Reading a nanobody interface with a MerR family regulator

The target is a MerR family transcriptional regulator from the Bacteroidota/Chlorobiota group, possibly a single domain of it: MKKTPKLYYSIGEVSKKIGVEAYVLRYWESEFHQLRPRKNSSGRRIYTKDDLKLVRQIYDLLRVKKYTLEGARQALKDGRERPADQKAERDELLRLRLFLENISRQLA

The starting binder is a 119-residue nanobody: EVKLVESGGGLVQPGGSLRLSCAASGFTVSSHMVGWYRQTPGKQRDLVADIYKNGDTDYGDSVKGRFTISRDNTKNTVYLQMNSLKPEDTAVYYCARIGYIGGKFYLYWGQGTQVTVSS

Structure prediction before any mutation:
């Protein structure tokens, strides 16, 4: 059984994955110009994997590191311009790796 | 002190219209995302409409095309124009402002105004 890769996420799906309310995600769109999820023909937001990575970066800066909004905006500009500064992608890969390792142990 | 005062609710027949007002003090409505939510007894507060700092707007699916959010910066007031009202629109309507303090997000709520759509 082959599954198609998930390409798009609804705002509700992102809310559940990240652990923030949908109104927070809409607020981040208004405060961070890089976060511009497209809207489908019904006017509903569709998030790509790149959008999701950016949302995770914003989450880390604001909820974990407690940056000011302006501090977070600056950190996103610096990180985007520096190839070695890919913490959000690395964290996502680490989470996926740990998940896969756990499944492998359970299938013994 | 951040304060939001809703007004303009009432009883209206199906197909009718109402205009709700949210008078703000303690902040400037053009400097924050402000929204309207509604709640029926025993249910969560649902998004009705948002207006962003830059003037962009969003609407809940059930109200698109019928409701319009706007603001008047000289009166520091956010409005919700509700047209083609249905019985399902009966709820307490709340104005809300989002804030961010110390890594946490908050909604500041008004006390609400009742809208009843009934024949």

The site centers on a target helix carrying Y23, R26, Y27 and W28. In the starting design, the binder's CDR3 meets these aromatic residues and reaches target L62, R63 and Y67 to L69, while CDR2 aspartates pair with target R26, K39 and R45. Numbering runs sequentially along each chain and follows no antibody scheme. All structures and outcomes here are computed, and none comes from an experiment.

What happens when L107→Y puts a phenol ring into the starting binder's CDR3?

Result: computed binding goes down. L107 rests against target Y23, whereas the tyrosine candidate cannot be placed reliably. Tyrosine may be too large here, but no dependable contacts confirm that. The start remains the running best.

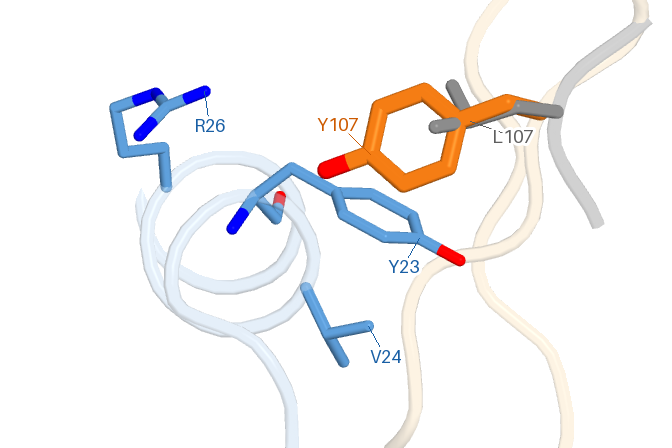
L107→Y is laid onto the earlier design's pose, with the old side chain gray, the new one orange, and target Y23, V24 and R26 blue. Here and below, any dashes link polar atoms that lie close in one sampled model; the text counts only contacts that most of the models share.

How does the binder respond to Y52→Q, which trades a CDR2 ring for a flexible amide?

Result: computed binding is about the same, and the edit is not kept. Glutamine still lies against target S30 but lacks tyrosine's hydrogen bond to R45. Meanwhile target R26 loses a hydrogen bond with binder Y37 and gains a salt bridge with binder D58, so the changes may cancel.

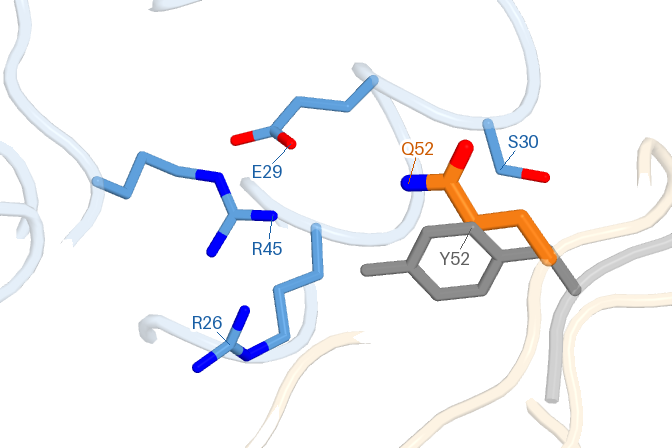
Y52→Q is shown with target R26, E29, S30 and R45.

What does M33→I, an exchange of hydrophobic residues in CDR1, do?

Result: it is predicted to destabilize the complex greatly. Methionine leans on target Y27, and with isoleucine no trustworthy pose emerges. Isoleucine branches next to the backbone and may not fit where a slender, flexible chain does.

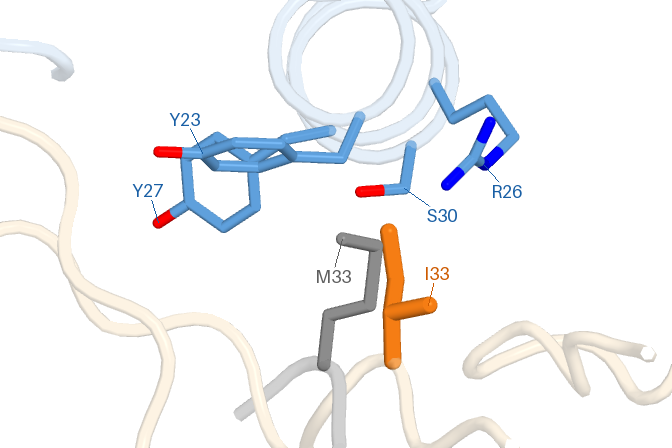
M33→I appears beside target Y23, R26, Y27 and S30.

What follows from F105→H, which gives CDR3 a smaller, polar ring?

Result: computed binding goes up, and this candidate becomes the running best. Phenylalanine sits among target V24, Y27, W28, L62 and R63. Histidine exchanges the L62 contact for Y23 and adds hydrogen bonds to W28 and R63. The pocket seems to suit a ring that can both pack and make polar contacts.

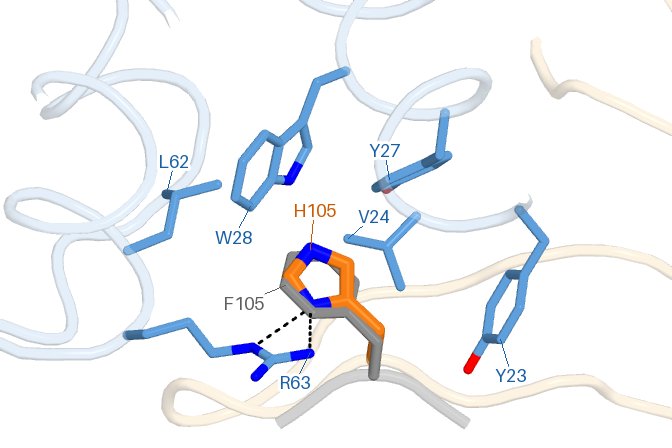
F105→H is surrounded by target Y23, V24, Y27, W28, L62 and R63.

With H105 in place, what do G103→I and L107→F do together in CDR3?

Result: the pair is computed to be highly unfavorable. Beforehand, G103 only brushes target L62, R63 and K66, and L107 contacts target Y23. Afterward the pose is uncertain. Added bulk may crowd the loop, though neither edit can be blamed alone.

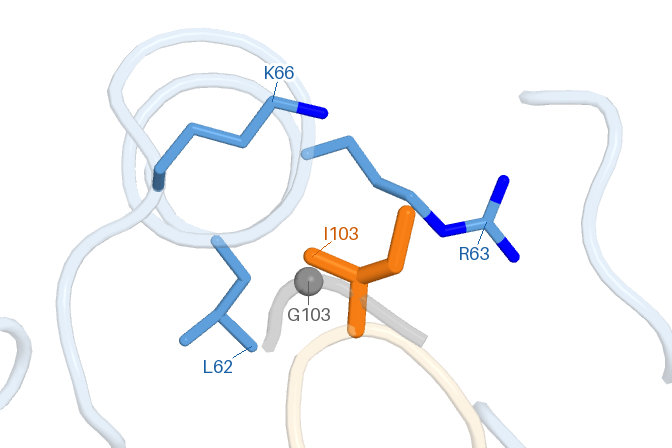
G103→I is drawn with target L62, R63 and K66.

Where does combining M33→L in CDR1 with Y100→F in CDR3 lead?

Result: computed binding goes down. Leucine keeps methionine's contact with target R26 but loses Y27 and S30. Phenylalanine still meets target Y27, L62 and L69, but loses T68 and, having no hydroxyl, the hydrogen bonds to the backbone of L62 and Y67. Either edit could be responsible.

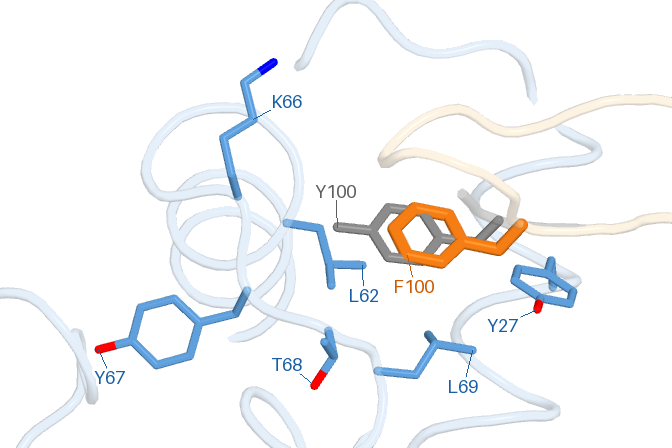
Y100→F is shown among target Y27, L62 and K66 to L69.

What if the CDR2 tyrosine becomes a compact aliphatic residue, through Y52→I?

Result: the edit is predicted to stabilize the complex greatly, and it joins H105 in the running best. Isoleucine keeps the packing against target E29 and S30, adds R26 and gives up the hydrogen bond to R45. Target R26 also leaves binder Y37 and L47 and gains a salt bridge with binder D56. Since glutamine changes little, the benefit plausibly comes from hydrophobic fit around R26 more than from removing the ring.

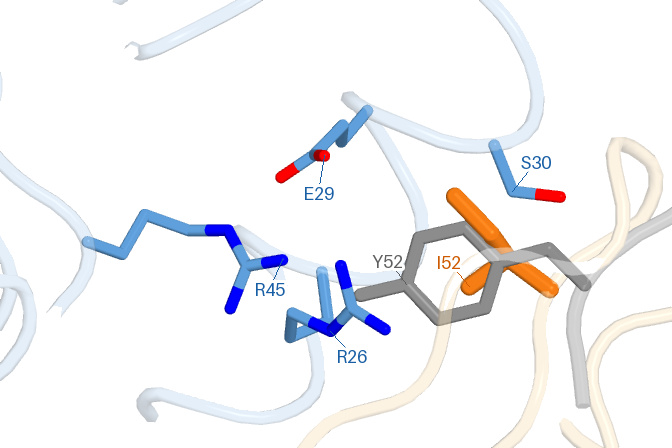
Y52→I sits beside target R26, E29, S30 and R45.

How do D56→W in CDR2 and G99→L in CDR3 fare?

Result: computed binding goes down sharply. D56 forms salt bridges with target R26, K39 and R45, while neutral tryptophan lies against R36 instead. G99 grazes target Y27, and leucine finds no lasting partner. Lost charge pairing is a likely cause, although the edits are not separated.

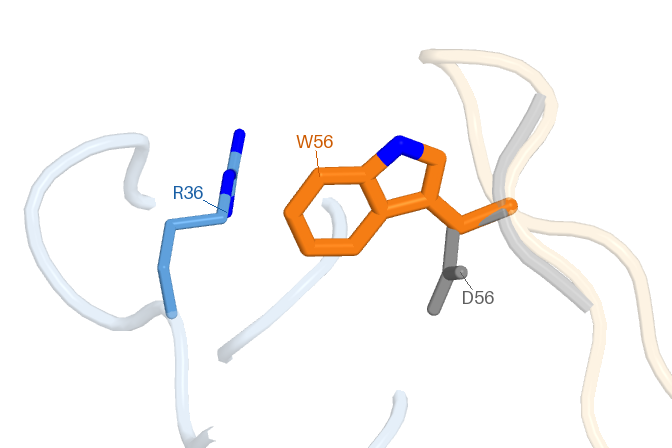
D56→W is shown near target R36, with the old binder laid onto the new pose.

What comes of T57→I in CDR2 together with G102→D in CDR3?

Result: computed binding holds about level, and neither edit is retained. Before and after, position 57 only skims target R26, K39 and R45, as position 102 does target K66. Binder G103 gains a backbone hydrogen bond to target R63, with no evident benefit.

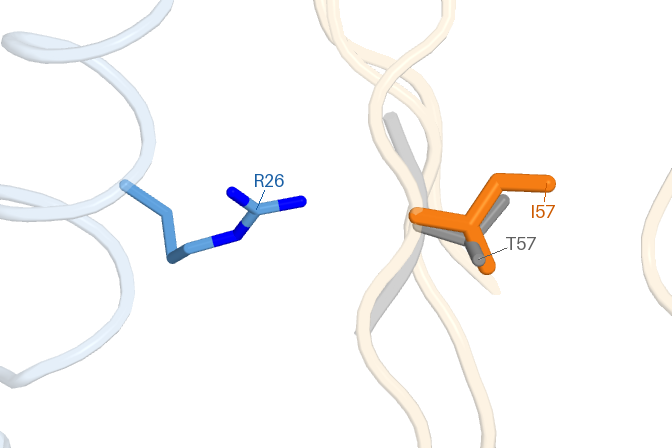
T57→I appears next to target R26.

Suppose CDR1 gains a ring and CDR3 loses one: what do M33→F and Y100→L do?

Result: they are predicted to destabilize the complex severely. F33 retains target Y23 and R26 but loses Y27, and L100 holds none of tyrosine's contacts steadily. Binder H105 also parts from target W28, suggesting a disturbance that spreads beyond the edited positions.

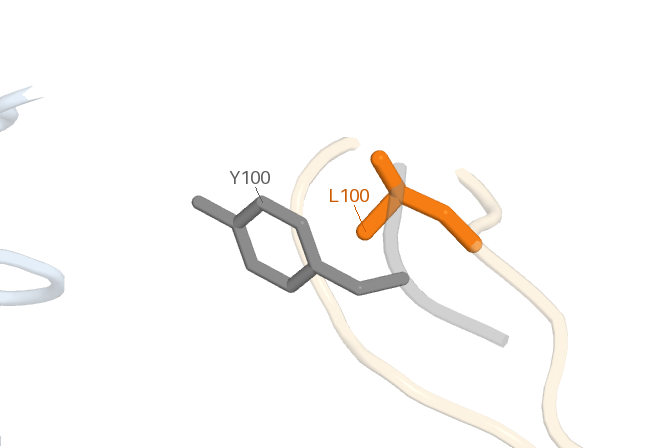
Y100→L is shown with the old binder laid onto the new pose and no target residue near enough to draw.

Does a positive charge in CDR3, from I101→R, make a difference?

Result: the edit is computed to be roughly neutral and is left behind. Neither side chain has a steady target contact in this comparison, which probably explains the indifference.

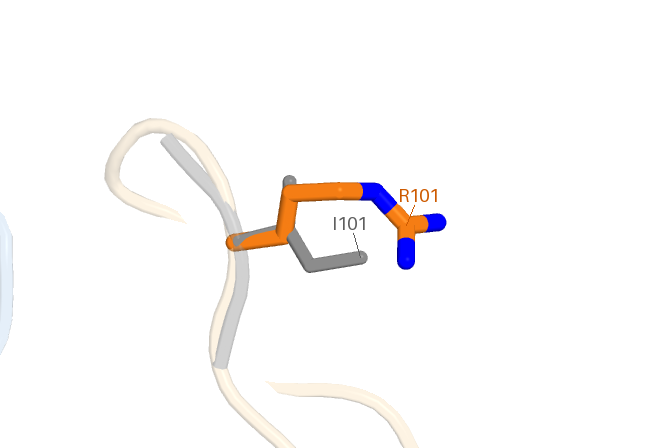
I101→R has no target residue close enough to be drawn.

What is the effect of T57→Y in CDR2 alongside Y100→M in CDR3?

Result: this candidate is computed to be strongly unfavorable. Position 57 goes from glancing contacts to a backbone hydrogen bond with target K39. Of Y100's partners, however, methionine keeps only target L69, and binder H105 stops packing against target R63. A flexible chain probably cannot replace the ring and hydroxyl, though Y57 may contribute.

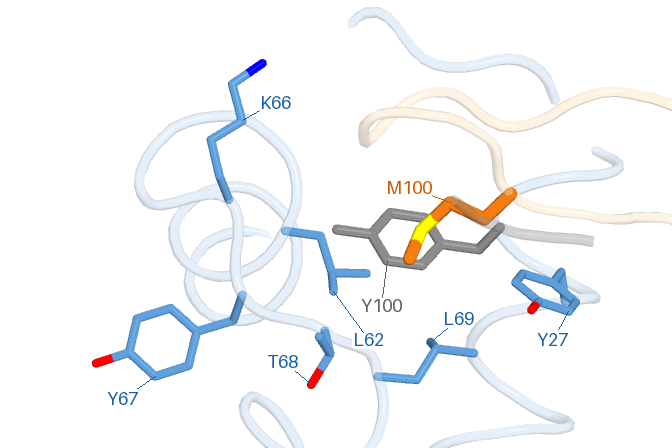
Y100→M is drawn among target Y27, L62 and K66 to L69.

What does removing a CDR3 hydroxyl through Y106→F change?

Result: computed binding scarcely moves, and the running best stands. Either ring makes only passing contact with target Y23, so the hydroxyl appears to add little.

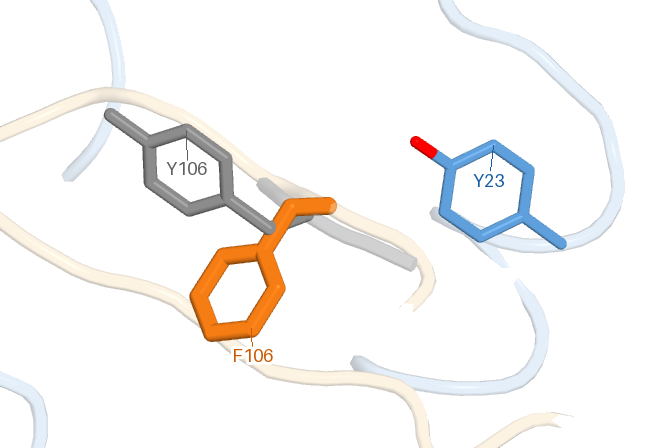
Y106→F is shown beside target Y23.

How does CDR3 respond to G103→W, from the smallest residue to the largest?

Result: computed binding goes down steeply. Tryptophan presses against target R63 and K66, which glycine hardly reaches. Yet binder Y100 loses its packing with target T68 and its hydrogen bonds to the backbone of L62 and Y67. The new bulk seems to dislodge a more valuable neighbor.

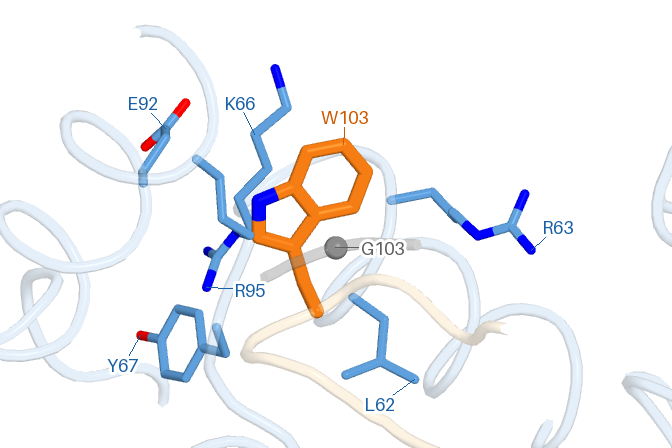
G103→W is shown with target L62, R63, K66, Y67, E92 and R95, the old binder laid onto the new pose.

What happens when adjacent CDR3 residues change together, as I98→P and G99→F?

Result: the pair is computed to be favorable and enters the running best with I52 and H105. Proline preserves isoleucine's packing against target Y23 and Y27. Where glycine grazes target Y27, phenylalanine reaches target L98, and binder Y106 gains a backbone hydrogen bond to target Y23. A stiffer loop and added hydrophobic contact may each help, but their shares are unknown.

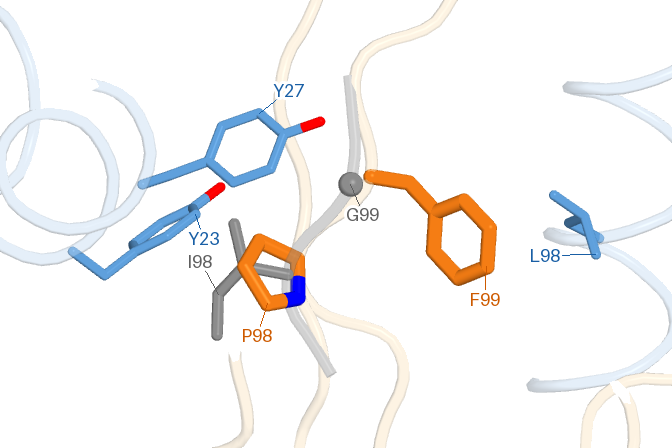
I98→P and G99→F appear with target Y23, Y27 and L98, the old binder laid onto the new pose.

In this altered CDR3, what does Y100→V do?

Result: it is predicted to destabilize the complex. Valine keeps target Y27 but loses L62 and Y67 to L69, hydrogen bonds included, presumably because it is short and has no hydroxyl. New contacts from binder I101 to target L96 and binder G102 to target E92 apparently do not compensate.

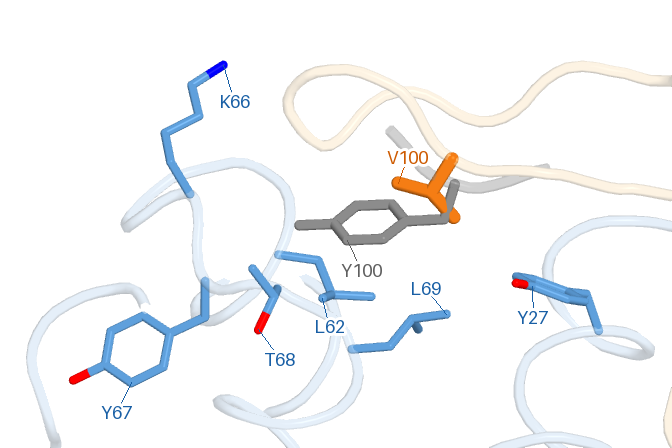
Y100→V is shown with target Y27, L62 and K66 to L69.

How does a small polar ring fare later in CDR3, with L107→H?

Result: computed binding is essentially unchanged, so leucine stays. Histidine likewise rests on target Y23. A backbone hydrogen bond appears between binder Y100 and target Y27 as that between binder Y106 and target Y23 disappears, perhaps an even trade.

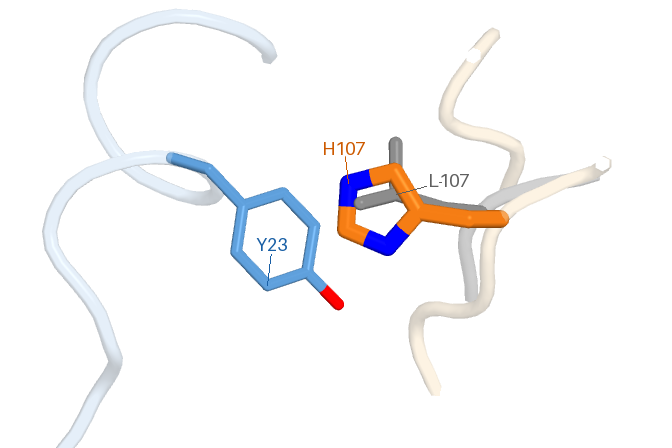
L107→H lies next to target Y23.

What does F99→P do, placing consecutive prolines in CDR3?

Result: the edit is computed to be very unfavorable. Phenylalanine's packing against target L98 gives way to a faint touch on Y27. Binder Y100 also stops packing against target Y67, and binder H105 against target Y23, so proline may both remove useful surface and distort the loop.

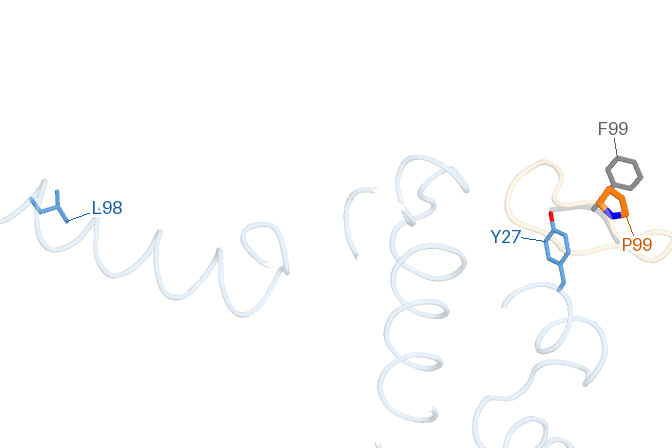
F99→P is drawn with target Y27 and L98.

The best design overall carries Y52→I, I98→P, G99→F and F105→H. Its computed binding is far above that of the start, and its interface is predicted with confidence.

Its sequence is: EVKLVESGGGLVQPGGSLRLSCAASGFTVSSHMVGWYRQTPGKQRDLVADIIKNGDTDYGDSVKGRFTISRDNTKNTVYLQMNSLKPEDTAVYYCARPFYIGGKHYLYWGQGTQVTVSS

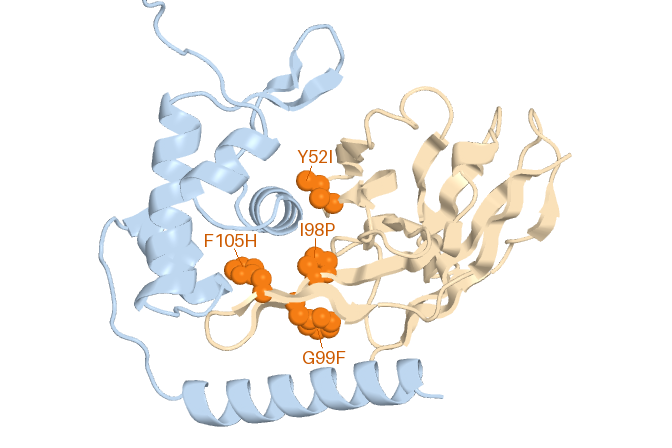
The whole final complex shows the target in pale blue and the binder in pale orange, with side chains that differ from the start as orange spheres.

What, then, does this target want from a binder? In CDR3, the predictions favor tyrosine at 100, with a ring for packing and a hydroxyl for the target backbone, and histidine at 105, hydrogen bonding to target W28 and R63. They favor P98 and F99 as a pair, spanning target Y23, Y27 and L98. In CDR2 they favor compact, hydrophobic I52, with aspartates retained at 50, 56 and 58 facing the basic patch of target R26, K39 and R45. In CDR1 they favor flexible M33 against target Y27.

The predictions argue against replacing binder Y100, adding bulk at 103, or placing isoleucine at 33 or proline at 99. Removing the charge at 56 also looks risky, though that evidence comes from paired edits. Position 107 accepts leucine or histidine, while tyrosine is disfavored there, and positions 101, 102 and 106 tolerate the edits tried without predicted gain.